This walk-through concerns a helix-hairpin-helix domain-containing protein from a Gammaproteobacteria bacterium.

Target sequence: MNLKNLFFAIALSIASAASWAGPVNINKADAVTLAAEIKGVGDKRAQAIVQYREEHGDFKSVDELANIKGIGEKIVDKNRENLIVSEEKK

Starting design, an antibody Fv with residues numbered sequentially along each chain (H: heavy, L: light): VH: QVQLVQSGGEVKKPGASVKVSCKASGYTFNNDKISWVRQAPGQGLEWMGWIFTSSGYQKYAQKVQGRVSMTIDTHTSTANMELRSLRSDDTAVYYCAKDDDDDDDDDDDEDEEVWGQGTTVTVSS VL: DVVMTQSPLSLPVTLGQPASISCRSSQSFDPVYSDIYLSWFQQRPGQSPRRLIYKVSKLDSGVPDRFSGSGSGTDFTLKISRVEAEDVGVYYCMQDTRLPSTFGGGTKVEIK

Co-folded model of the target and the binder:
């Protein structure tokens, strides 16, 4: 019972942080954000990114996006400066 | 004009290693995915893995994981595949293929795929 | 791994007549939620494979328009509207939507 309310509260907090114009965390951003922020990636491959990390765990590097068909080296390189896999706290 | 030219066929004994080269010409050798596919005599096609030419990021089929190494030499525009600890069931024709893996939603460019001519590797005692 | 099952294994065809090759996947691909990276390859005797169709139905560059692809879910089809002598060879489907890439077992097309 309390888990659903907890997930909802966490999702709202993450959505608030996503309004920032900084780099996109590919392990935390939702499919809507990924589609909006990754040049060359639309809704379908954004959903594939989320599905991939749910099935295989967090991406260890931005290069691992290339495990997803249709996301090759040109797309990764085009977005490299805008993507991160972890946030450097402090 | 765009071509992938592979090294010549080889005969090896079990336990040896083989290195198959794949030389690109007719275009700039960067931002590609080079896939390796093999075909045993009278059999179908089997994916072995791929490597990206600029980053070197690579993925191998589980069946050959631990025995295969894929590398890129940008100075010679060459992709190499080495298969170690050869067994008789590694006898096959080995192909490299160039693939545009980028399905850019902002761009409607045609996808282009090019294959090498194949390299026959025979493993016999 | 996604298993791709082709039928028939052998397809004798008459010149000028249509031909159809079936490919069935062990996992369903739904175009609403993802692109389907299903390709068809032709391998003529003694030659390297050549891609004919990508993304289920898109014709590769330089491929004659007598070839067409269709399908969704688990069932995919390659059609040749009028078979020509140069169409002899083995045809493979391949899925690349989910790692690892997997090929069908092949369909040998022969002129009868």
């Amino acid at each position: 019972m309390n888990l659903k309310n907890l997930f909802f509260a966490i999702a709202l907090s993450i959505a608030s942080a996503a309004s920032w114009a900084g780099p996109v965390n590919i392990n935390k951003a939702d499919a809507v954000t990924l589609a909006a922020e990754i040049k060359g990636v639309g809704d379908k491959r954004a959903q594939a990114i989320v599905q991939y990390r749910e099935e295989h765990g967090d991406f260890k590097s931005v290069d691992e996006l290339a495990n997803i068909k249709g996301i090759g080296e040109k797309i990764v390189d085009k977005n490299r400066e805008n993507l991160i896999v972890s946030e450097e706290k402090k | 004009q765009v071509q992938l030219v592979q090294s010549g066929g080889e005969v090896k004994k079990p336990g040896a290693s083989v290195k198959v080269s794949c030389k690109a010409s007719g275009y700039t050798f960067n931002n590609d995915k080079i896939s390796w596919v093999r075909q045993a005599p009278g059999q179908g096609l089997e994916w072995m893995g791929w490597i990206f030419t600029s980053s070197g990021y690579q993925k191998y089929a589980q069946k050959v994981q631990g025995r295969v190494s894929m590398t890129i030499d940008t100075h010679t525009s060459t992709a190499n595949m080495e298969l170690r600890s050869l067994r008789s069931d590694d006898t096959a024709v080995y192909y490299c293929a160039k693939d545009d893996d980028d399905d850019d939603d902002d761009d409607d460019d045609e996808d282009e795929e090019v294959w090498g001519q194949g390299t026959t590797v025979t493993v016999s005692s | 791994d996604v298993v791709m099952t082709q039928s028939p294994l052998s397809l004798p065809v008459t010149l000028g007549q249509p031909a159809s090759i079936s490919c069935r996947s062990s996992q369903s691909f739904d175009p609403v939620y993802s692109d389907i990276y299903l390709s068809w390859f032709q391998q003529r005797p003694g030659q390297s494979p050549r891609r004919l169709i990508y993304k289920v139905s898109k014709l590769d560059s330089g491929v004659p328009d007598r070839f067409s692809g269709s399908g969704s879910g688990t069932d995919f089809t390659l059609k040749i509207s009028r078979v020509e002598a140069e169409d002899v060879g083995v045809y493979y489907c391949m899925q690349d939507t989910r790692l690892p890439s997997t090929f069908g077992g092949g369909t040998k097309v022969e002129i009868k």

Every structure and every verdict on binding below comes from computational prediction; nothing here has been measured.

## Design 1: H:Ser55, L:Ser34 and L:Asp96

Three edits are made to the starting design: H:serine 55 to arginine in CDR-H2, L:serine 34 to threonine in CDR-L1, and L:aspartate 96 to glutamate in CDR-L3. Together they are expected to enhance affinity, so all three are carried forward as the incumbent. H:Ser55 hydrogen-bonds to the target's Glu73 through both backbone and side chain. H:Arg55 keeps the backbone bond, packs against Glu73, Asp77 and Arg80, and adds a salt bridge to Asp77. L:Thr34 makes only slight contact with the target, and L:Glu96 preserves the salt bridge to the target's Lys69. A positive side chain near Asp77 probably helps, although the edits are not tested separately.

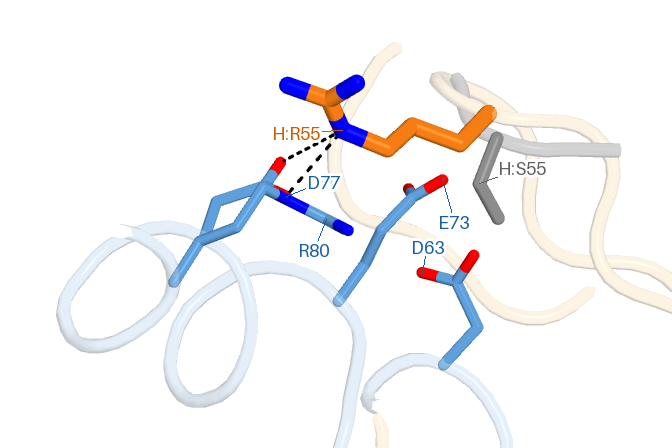
H:serine 55 to arginine, with the old side chain in gray, the new one in orange, and the target's Asp63, Glu73, Asp77 and Arg80 in blue. The close-ups each come from a single predicted structure, whose polar contacts are dashed; the discussion ignores those that don't recur across predictions.

## Design 2: H:Asp105

The single edit is H:aspartate 105 to alanine, in CDR-H3. Predicted affinity stays about the same, so the incumbent stands. H:Asp105 forms a salt bridge with the target's Arg45, and its side chain hydrogen-bonds to the backbone of Gly42. Alanine can do neither, but the backbone-to-backbone hydrogen bond with Gly40 survives. Elsewhere, L:Tyr37 gains a hydrogen bond to Arg45, which may offset part of the loss.

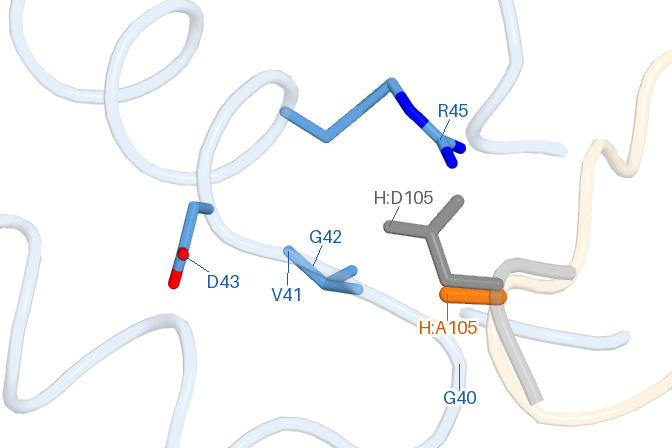
H:aspartate 105 to alanine, shown with the target's Gly40, Val41, Gly42, Asp43 and Arg45.

## Design 3: H:Lys33 and L:Asp35

This design pairs H:lysine 33 to histidine, in CDR-H1, with L:aspartate 35 to tyrosine, in CDR-L1. The pair is expected to reduce affinity by a large margin, and neither edit is kept. In the incumbent, H:Lys33 lies near the target's like-charged Lys69, while L:Asp35 packs against Lys44 and forms a salt bridge with Arg45. The prediction for the new design does not settle on a reliable bound arrangement, so its replacement contacts cannot be read. Losing the negative charge of L:Asp35 beside two basic residues may contribute, but the two edits cannot be told apart here.

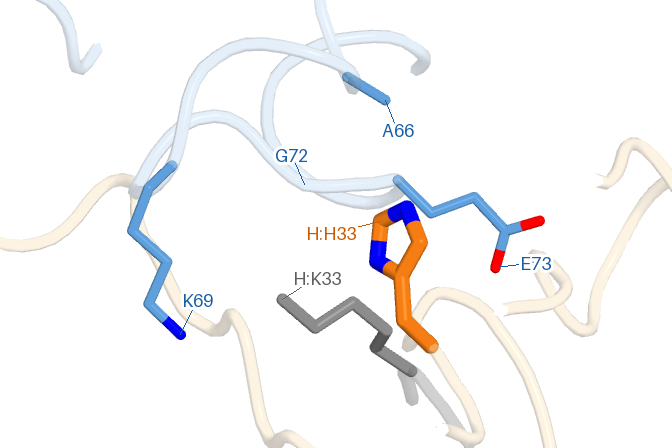
H:lysine 33 to histidine, with the variant laid onto the earlier design's pose, near the target's Ala66, Lys69, Gly72 and Glu73.

## Design 4: H:Ser54 and H:Asp105

Two edits go in together: H:serine 54 to lysine, in CDR-H2, and H:aspartate 105 to glutamate, in CDR-H3. Affinity is expected to be enhanced, and both edits join the incumbent. H:Lys54 gives up the serine side chain's hydrogen bond to the target's Glu73 but keeps the backbone one, and gains a salt bridge with Asp77. H:Glu105 retains the salt bridge with Arg45, and its side chain now hydrogen-bonds to the backbone of Lys44 and Arg45 as well as Gly42. The likely common thread is charge matched to charge, though the gain belongs to the pair.

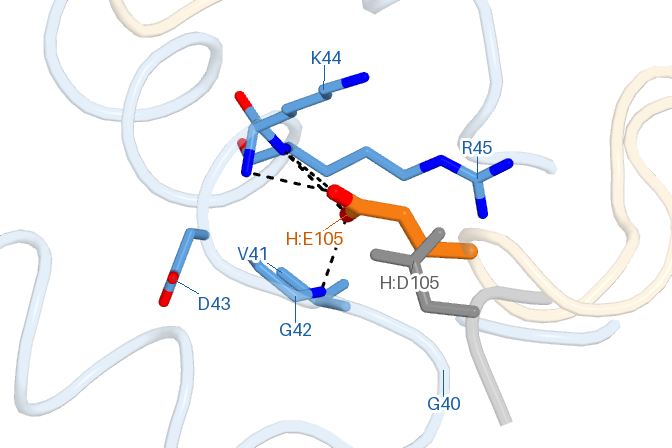
H:aspartate 105 to glutamate, shown with the target's Gly40, Val41, Gly42, Asp43, Lys44 and Arg45.

## Design 5: H:Asp99

Here the only edit is H:aspartate 99 to glutamate, in CDR-H3. It is expected to enhance affinity, and the glutamate becomes part of the incumbent. Both the old and the new side chain form a salt bridge with the target's Lys69, so the direct contact does not explain the gain. The neighbors do shift: H:Asp101 trades packing on Lys69 for packing on Gly72 and a side-chain hydrogen bond to the backbone of Glu73. Whether that shift accounts for the improvement remains open.

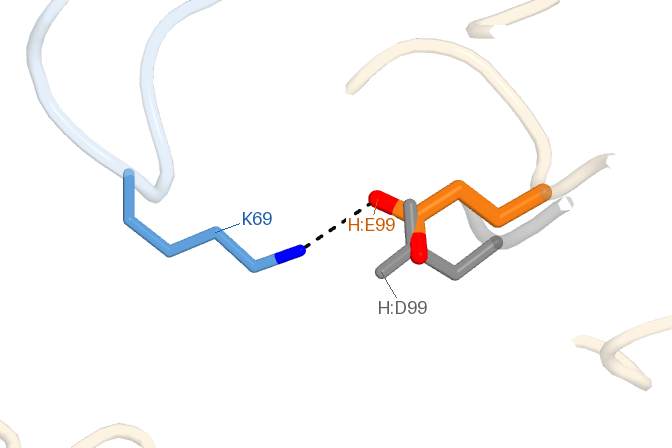
H:aspartate 99 to glutamate, shown with the target's Lys69.

## Design 6: H:Asp102, L:Val32 and L:Asp35

The edits are H:aspartate 102 to tyrosine, in CDR-H3, plus L:valine 32 to isoleucine and L:aspartate 35 to tyrosine, both in CDR-L1. The combination is expected to reduce affinity greatly, and the incumbent is unchanged. Before the edits, H:Asp102 packs on the target's Gly70, L:Val32 has no steady target contact, and L:Asp35 holds a salt bridge with Lys44. Afterward, no dependable bound arrangement is predicted. Tyrosine cannot replace the charge of L:Asp35, but this design alone cannot say which edit does the damage.

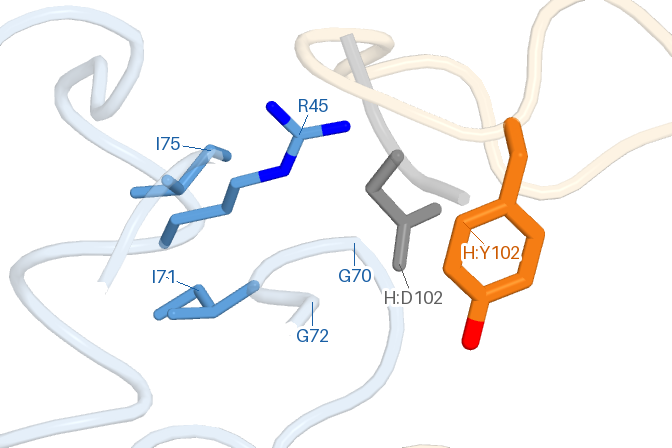
H:aspartate 102 to tyrosine, shown with the target's Arg45, Gly70, Ile71, Gly72 and Ile75.

## Design 7: H:Lys33

One edit is made: H:lysine 33 to glutamate, in CDR-H1. Affinity is expected to fall sharply, and lysine stays. The result is instructive because H:Lys33 sits near the target's Lys69, where a negative side chain looks attractive on paper. Instead, the predicted complex loses its reliable arrangement. The listed contacts do not explain why, and simple charge pairing with Lys69 would suggest the opposite.

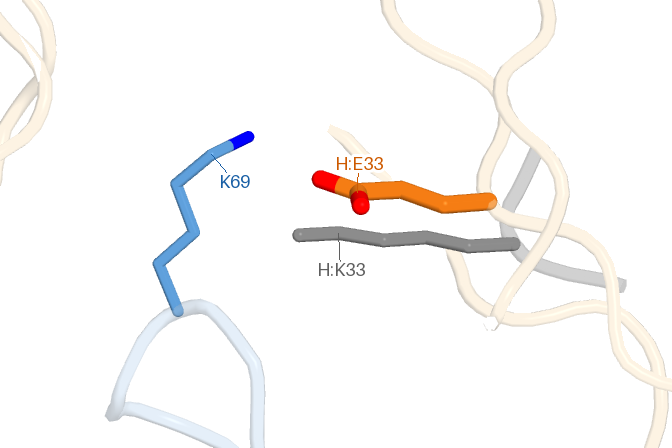
H:lysine 33 to glutamate, shown with the target's Lys69.

## Design 8: H:Arg55, H:Asp102 and L:Asp35

This design combines H:arginine 55 to histidine, in CDR-H2, H:aspartate 102 to glutamine, in CDR-H3, and L:aspartate 35 to glutamate, in CDR-L1. As a set, they are expected to reduce affinity by a wide margin, and none is adopted. H:His55 keeps its backbone hydrogen bond to the target's Glu73, but replaces the salt bridge with Asp77 by a hydrogen bond and no longer packs on Arg80. H:Gln102 swaps packing on Gly70 for a hydrogen bond to Arg45. L:Glu35 maintains the salt bridge with Lys44. Weaker charge pairing at Asp77 may matter, but the edits remain entangled.

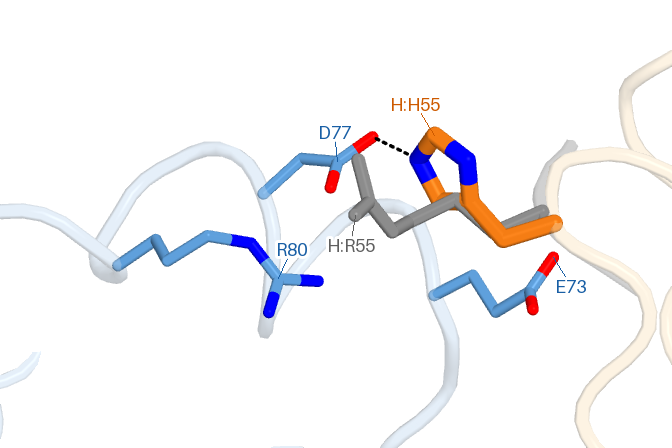
H:arginine 55 to histidine, shown with the target's Glu73, Asp77 and Arg80.

## Design 9: H:Phe52 and H:Thr53

Two neighboring CDR-H2 residues change: H:phenylalanine 52 to asparagine and H:threonine 53 to lysine. A large reduction in affinity is expected, so the incumbent keeps both original residues. H:Phe52 packs against the target's Ala66, Gly72 and Glu73, whereas H:Thr53 makes only marginal contact with Glu73. With both edits, the prediction offers no trustworthy bound arrangement. Asparagine is smaller and polar, so loss of the aromatic packing is a plausible cause, though the lysine may share the blame.

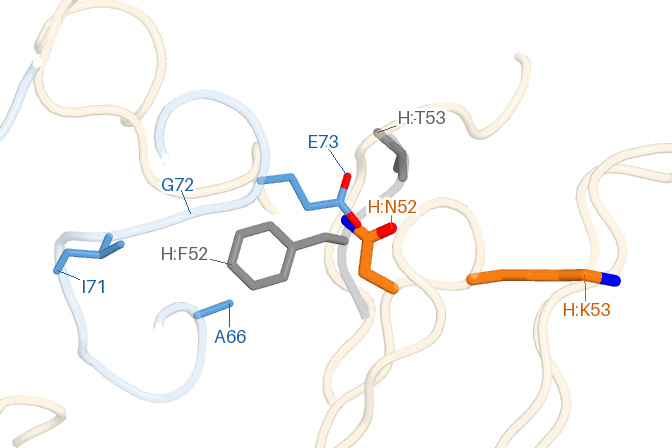
H:phenylalanine 52 to asparagine and H:threonine 53 to lysine, shown with the target's Ala66, Ile71, Gly72 and Glu73.

## Design 10: H:Asp102 and L:Val32

H:aspartate 102 to tyrosine returns, in CDR-H3, alongside L:valine 32 to isoleucine, in CDR-L1. The pair is expected to reduce affinity, and neither edit is taken up. H:Tyr102 packs on the target's Lys69 rather than Gly70, and its backbone hydrogen-bonds to Arg45. Meanwhile, H:Glu105 loses its hydrogen bonds to Gly40 and Gly42. L:Ile32 only grazes Lys44. Design 6 has these same edits plus L:tyrosine 35 and fares worse still, which suggests that the light-chain tyrosine adds harm of its own.

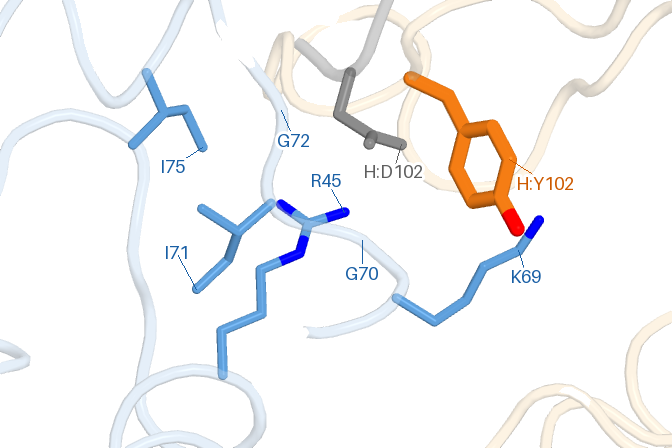
H:aspartate 102 to tyrosine, shown with the target's Arg45, Lys69, Gly70, Ile71, Gly72 and Ile75.

## Design 11: H:Phe52, H:Arg55 and H:Tyr57

Three CDR-H2 edits are combined: H:phenylalanine 52 to tyrosine, H:arginine 55 to lysine, and H:tyrosine 57 to tryptophan. They are expected to reduce affinity strongly, and the incumbent remains. H:Tyr52 keeps the old packing and adds side-chain hydrogen bonds to the backbone of the target's Ala66 and Ile71. H:Lys55 keeps the salt bridge with Asp77 but loses packing on Asp77 and Arg80. H:Trp57 loses the hydrogen bond to Asn67 and the backbone bond to Glu73. Tryptophan's greater bulk may disturb this loop, but no edit can be singled out.

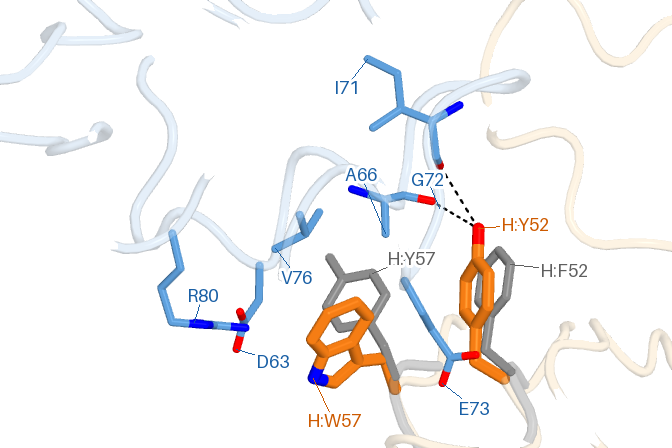
H:tyrosine 57 to tryptophan and H:phenylalanine 52 to tyrosine, with the old binder laid onto the new pose, near the target's Asp63, Ala66, Ile71, Gly72, Glu73, Val76 and Arg80.

## Design 12: H:Tyr57

H:tyrosine 57 to leucine, in CDR-H2, is tried alone. It is expected to reduce affinity, and tyrosine is retained. H:Tyr57 packs on the target's Asp63, Ala66, Asn67 and Glu73 and hydrogen-bonds to Asn67. Leucine still packs on Asp63 and Glu73 and keeps the backbone hydrogen bond to Glu73, but its contacts with Ala66 and Asn67 disappear. The likely reason is that leucine has neither the aromatic ring nor the polar group of tyrosine.

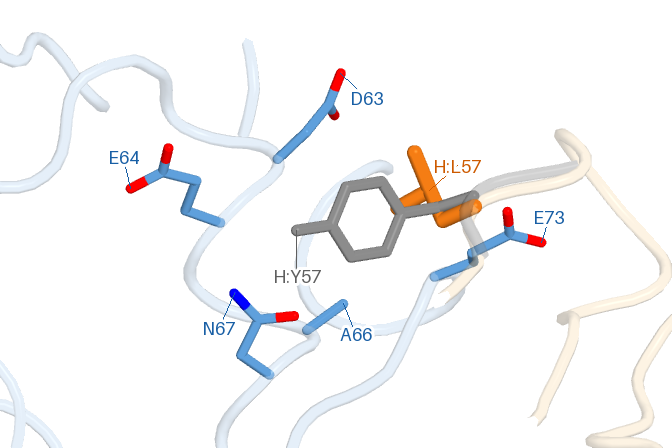
H:tyrosine 57 to leucine, shown with the target's Asp63, Glu64, Ala66, Asn67 and Glu73.

## Design 13: H:Tyr57 and L:Asp35

H:tyrosine 57 to leucine is now joined by L:aspartate 35 to tyrosine, in CDR-L1. Affinity is expected to drop by a large amount, and both edits are left out. No reliable bound arrangement emerges, so the only contacts to consider are those at risk: H:Tyr57 against the target's Asp63, Ala66, Asn67 and Glu73, and the salt bridge from L:Asp35 to Lys44. Since leucine alone does less damage, the added tyrosine appears to make matters worse, perhaps because it removes a negative charge facing a lysine.

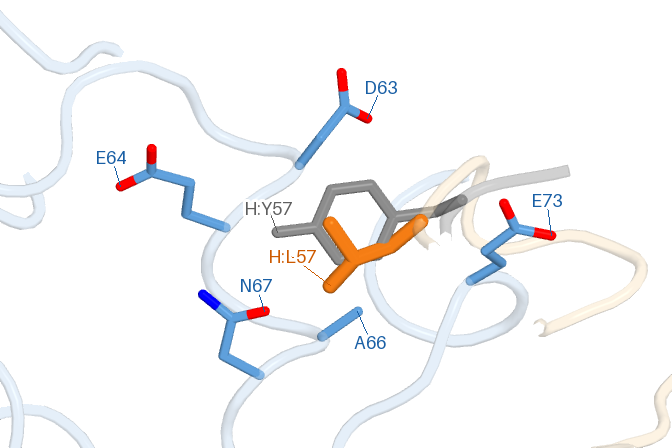
H:tyrosine 57 to leucine, with the variant laid onto the earlier design's pose, near the target's Asp63, Glu64, Ala66, Asn67 and Glu73.

## Design 14: H:Asp102

This time H:aspartate 102 to tyrosine, in CDR-H3, stands by itself. It is expected to reduce affinity, and aspartate stays in the incumbent. As in Design 10, H:Tyr102 moves its packing from the target's Gly70 to Lys69, with a backbone hydrogen bond to Arg45. H:Asp103 loses its salt bridge with Lys74, and H:Glu105 loses its backbone bond with Gly40. The large, uncharged tyrosine probably disturbs the neighboring acidic residues.

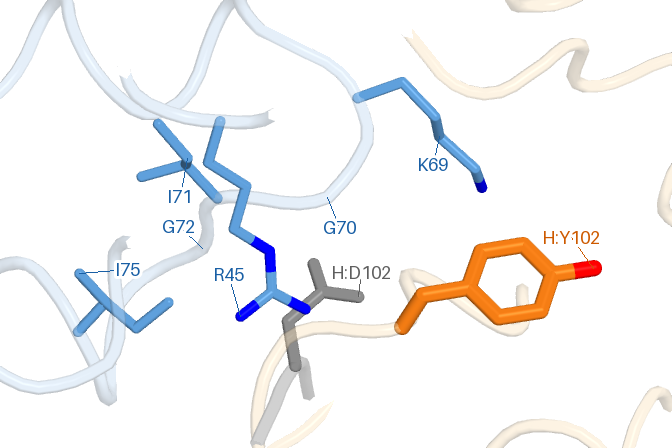
H:aspartate 102 to tyrosine, shown with the target's Arg45, Lys69, Gly70, Ile71, Gly72 and Ile75.

## Design 15: H:Tyr57 and H:Asp102

H:tyrosine 57 to leucine and H:aspartate 102 to tyrosine are combined across CDR-H2 and CDR-H3. The pair is expected to reduce affinity greatly, more than either edit alone, and the incumbent holds. H:Leu57 now packs only on the target's Asp63. H:Tyr102 again packs on Lys69, while H:Asp101 loses its contacts with Gly72 and Glu73. H:Asp103 gains contacts with Gly72, but these evidently do not compensate in the prediction. The two losses seem to accumulate.

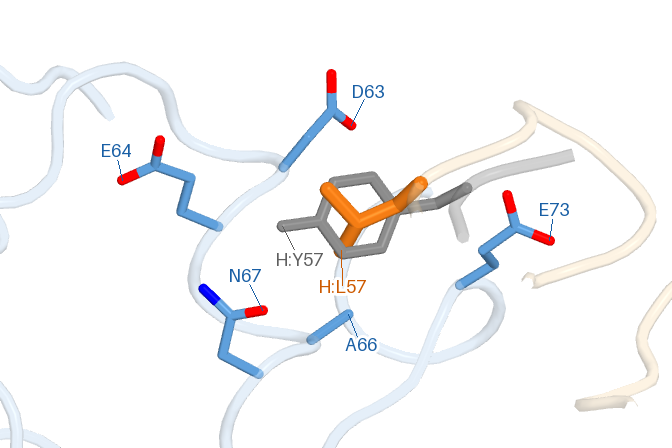
H:tyrosine 57 to leucine, shown with the target's Asp63, Glu64, Ala66, Asn67 and Glu73.

## Design 16: H:Asp100 and H:Asp103

Both edits fall in CDR-H3: H:aspartate 100 to glutamate and H:aspartate 103 to valine. Together they are expected to enhance affinity, and both enter the incumbent. Residue 100 has no steady target contact before or after. H:Val103 loses the salt bridge with the target's Lys74 but keeps its backbone hydrogen bond to Arg45. Nearby, H:Asp102 gains packing on Ile71 and a side-chain hydrogen bond to the backbone of Gly72, and H:Asp101 packs on Glu73. Relieving some crowding of negative charge in this loop could help, but the contacts do not settle it.

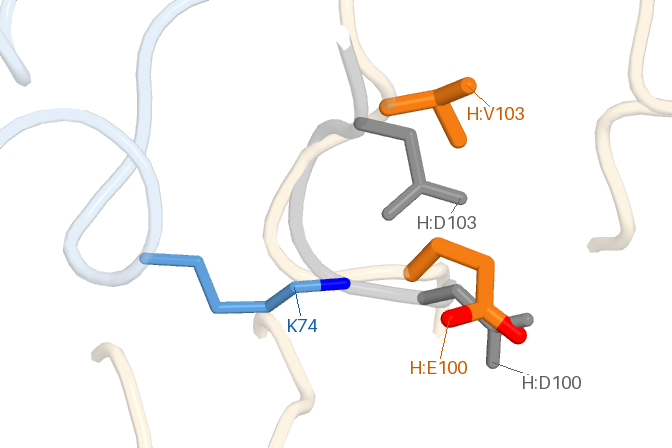
H:aspartate 103 to valine and H:aspartate 100 to glutamate, shown with the target's Lys74.

## Design 17: H:Asp101 and L:Tyr37

The edits are H:aspartate 101 to glutamate, in CDR-H3, and L:tyrosine 37 to glutamine, in CDR-L1. They are expected to reduce affinity by a large margin, and the incumbent is kept. H:Asp101 packs on the target's Gly72, Glu73 and Lys74, and its side chain hydrogen-bonds to the backbone of Glu73 and Lys74. H:Glu101 holds no steady target contact. L:Gln37 still packs on Lys69, as the tyrosine does. The longer acid may fit poorly at position 101, but the light-chain edit cannot be cleared.

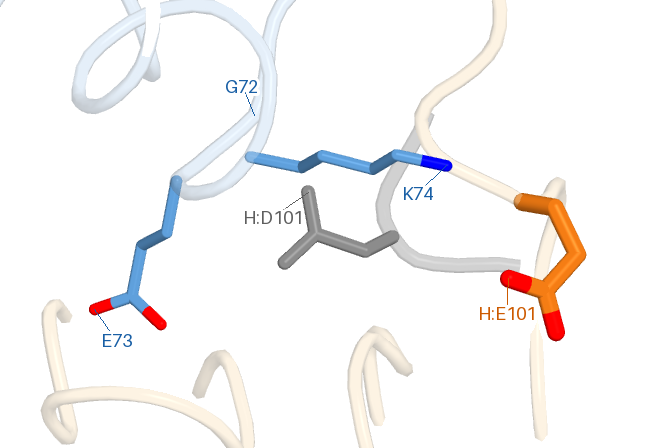
H:aspartate 101 to glutamate, shown with the target's Gly72, Glu73 and Lys74.

## The overall best and what this target wants

The overall best is Design 16, whose predicted affinity is far stronger than that of the starting design.

Final sequence: VH: QVQLVQSGGEVKKPGASVKVSCKASGYTFNNDKISWVRQAPGQGLEWMGWIFTKRGYQKYAQKVQGRVSMTIDTHTSTANMELRSLRSDDTAVYYCAKEEDDVDEDDDDEDEEVWGQGTTVTVSS VL: DVVMTQSPLSLPVTLGQPASISCRSSQSFDPVYTDIYLSWFQQRPGQSPRRLIYKVSKLDSGVPDRFSGSGSGTDFTLKISRVEAEDVGVYYCMQETRLPSTFGGGTKVEIK

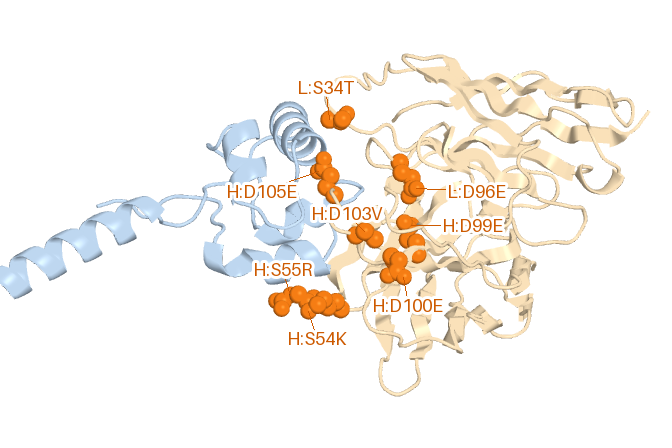
The whole final complex, with the target in pale blue, the binder in pale orange, and the side chains that differ from the start as orange spheres.

The predictions favor a binder that matches charge to a mixed surface while keeping its aromatic anchors. In CDR-H2, H:Tyr57 should stay: leucine alone is predicted to weaken binding. H:Phe52 also looks important for packing on the target's Ala66, Gly72 and Glu73, although it is only ever changed alongside other residues. Basic side chains at H:54 and H:55 suit the target's Asp77, again with credit shared among edits.

In CDR-H3, acidic residues face the target's Lys69, Arg45 and Lys78, but they are not interchangeable. Glutamate is favored at H:99, and aspartate is favored over tyrosine at H:102. Aspartate at H:101 looks worth keeping, with less certainty. Position H:105 tolerates alanine, while valine at H:103 is favored only as part of a pair.

H:Lys33 is best left alone, even though its contacts do not show why. On the light chain, an acid at L:96 suits Lys69, and L:Asp35 suits Lys44; tyrosine at L:35 is best avoided, since adding it makes two already weakened designs worse. The broader lesson is to preserve contacts that work, and not to trust charge pairing alone.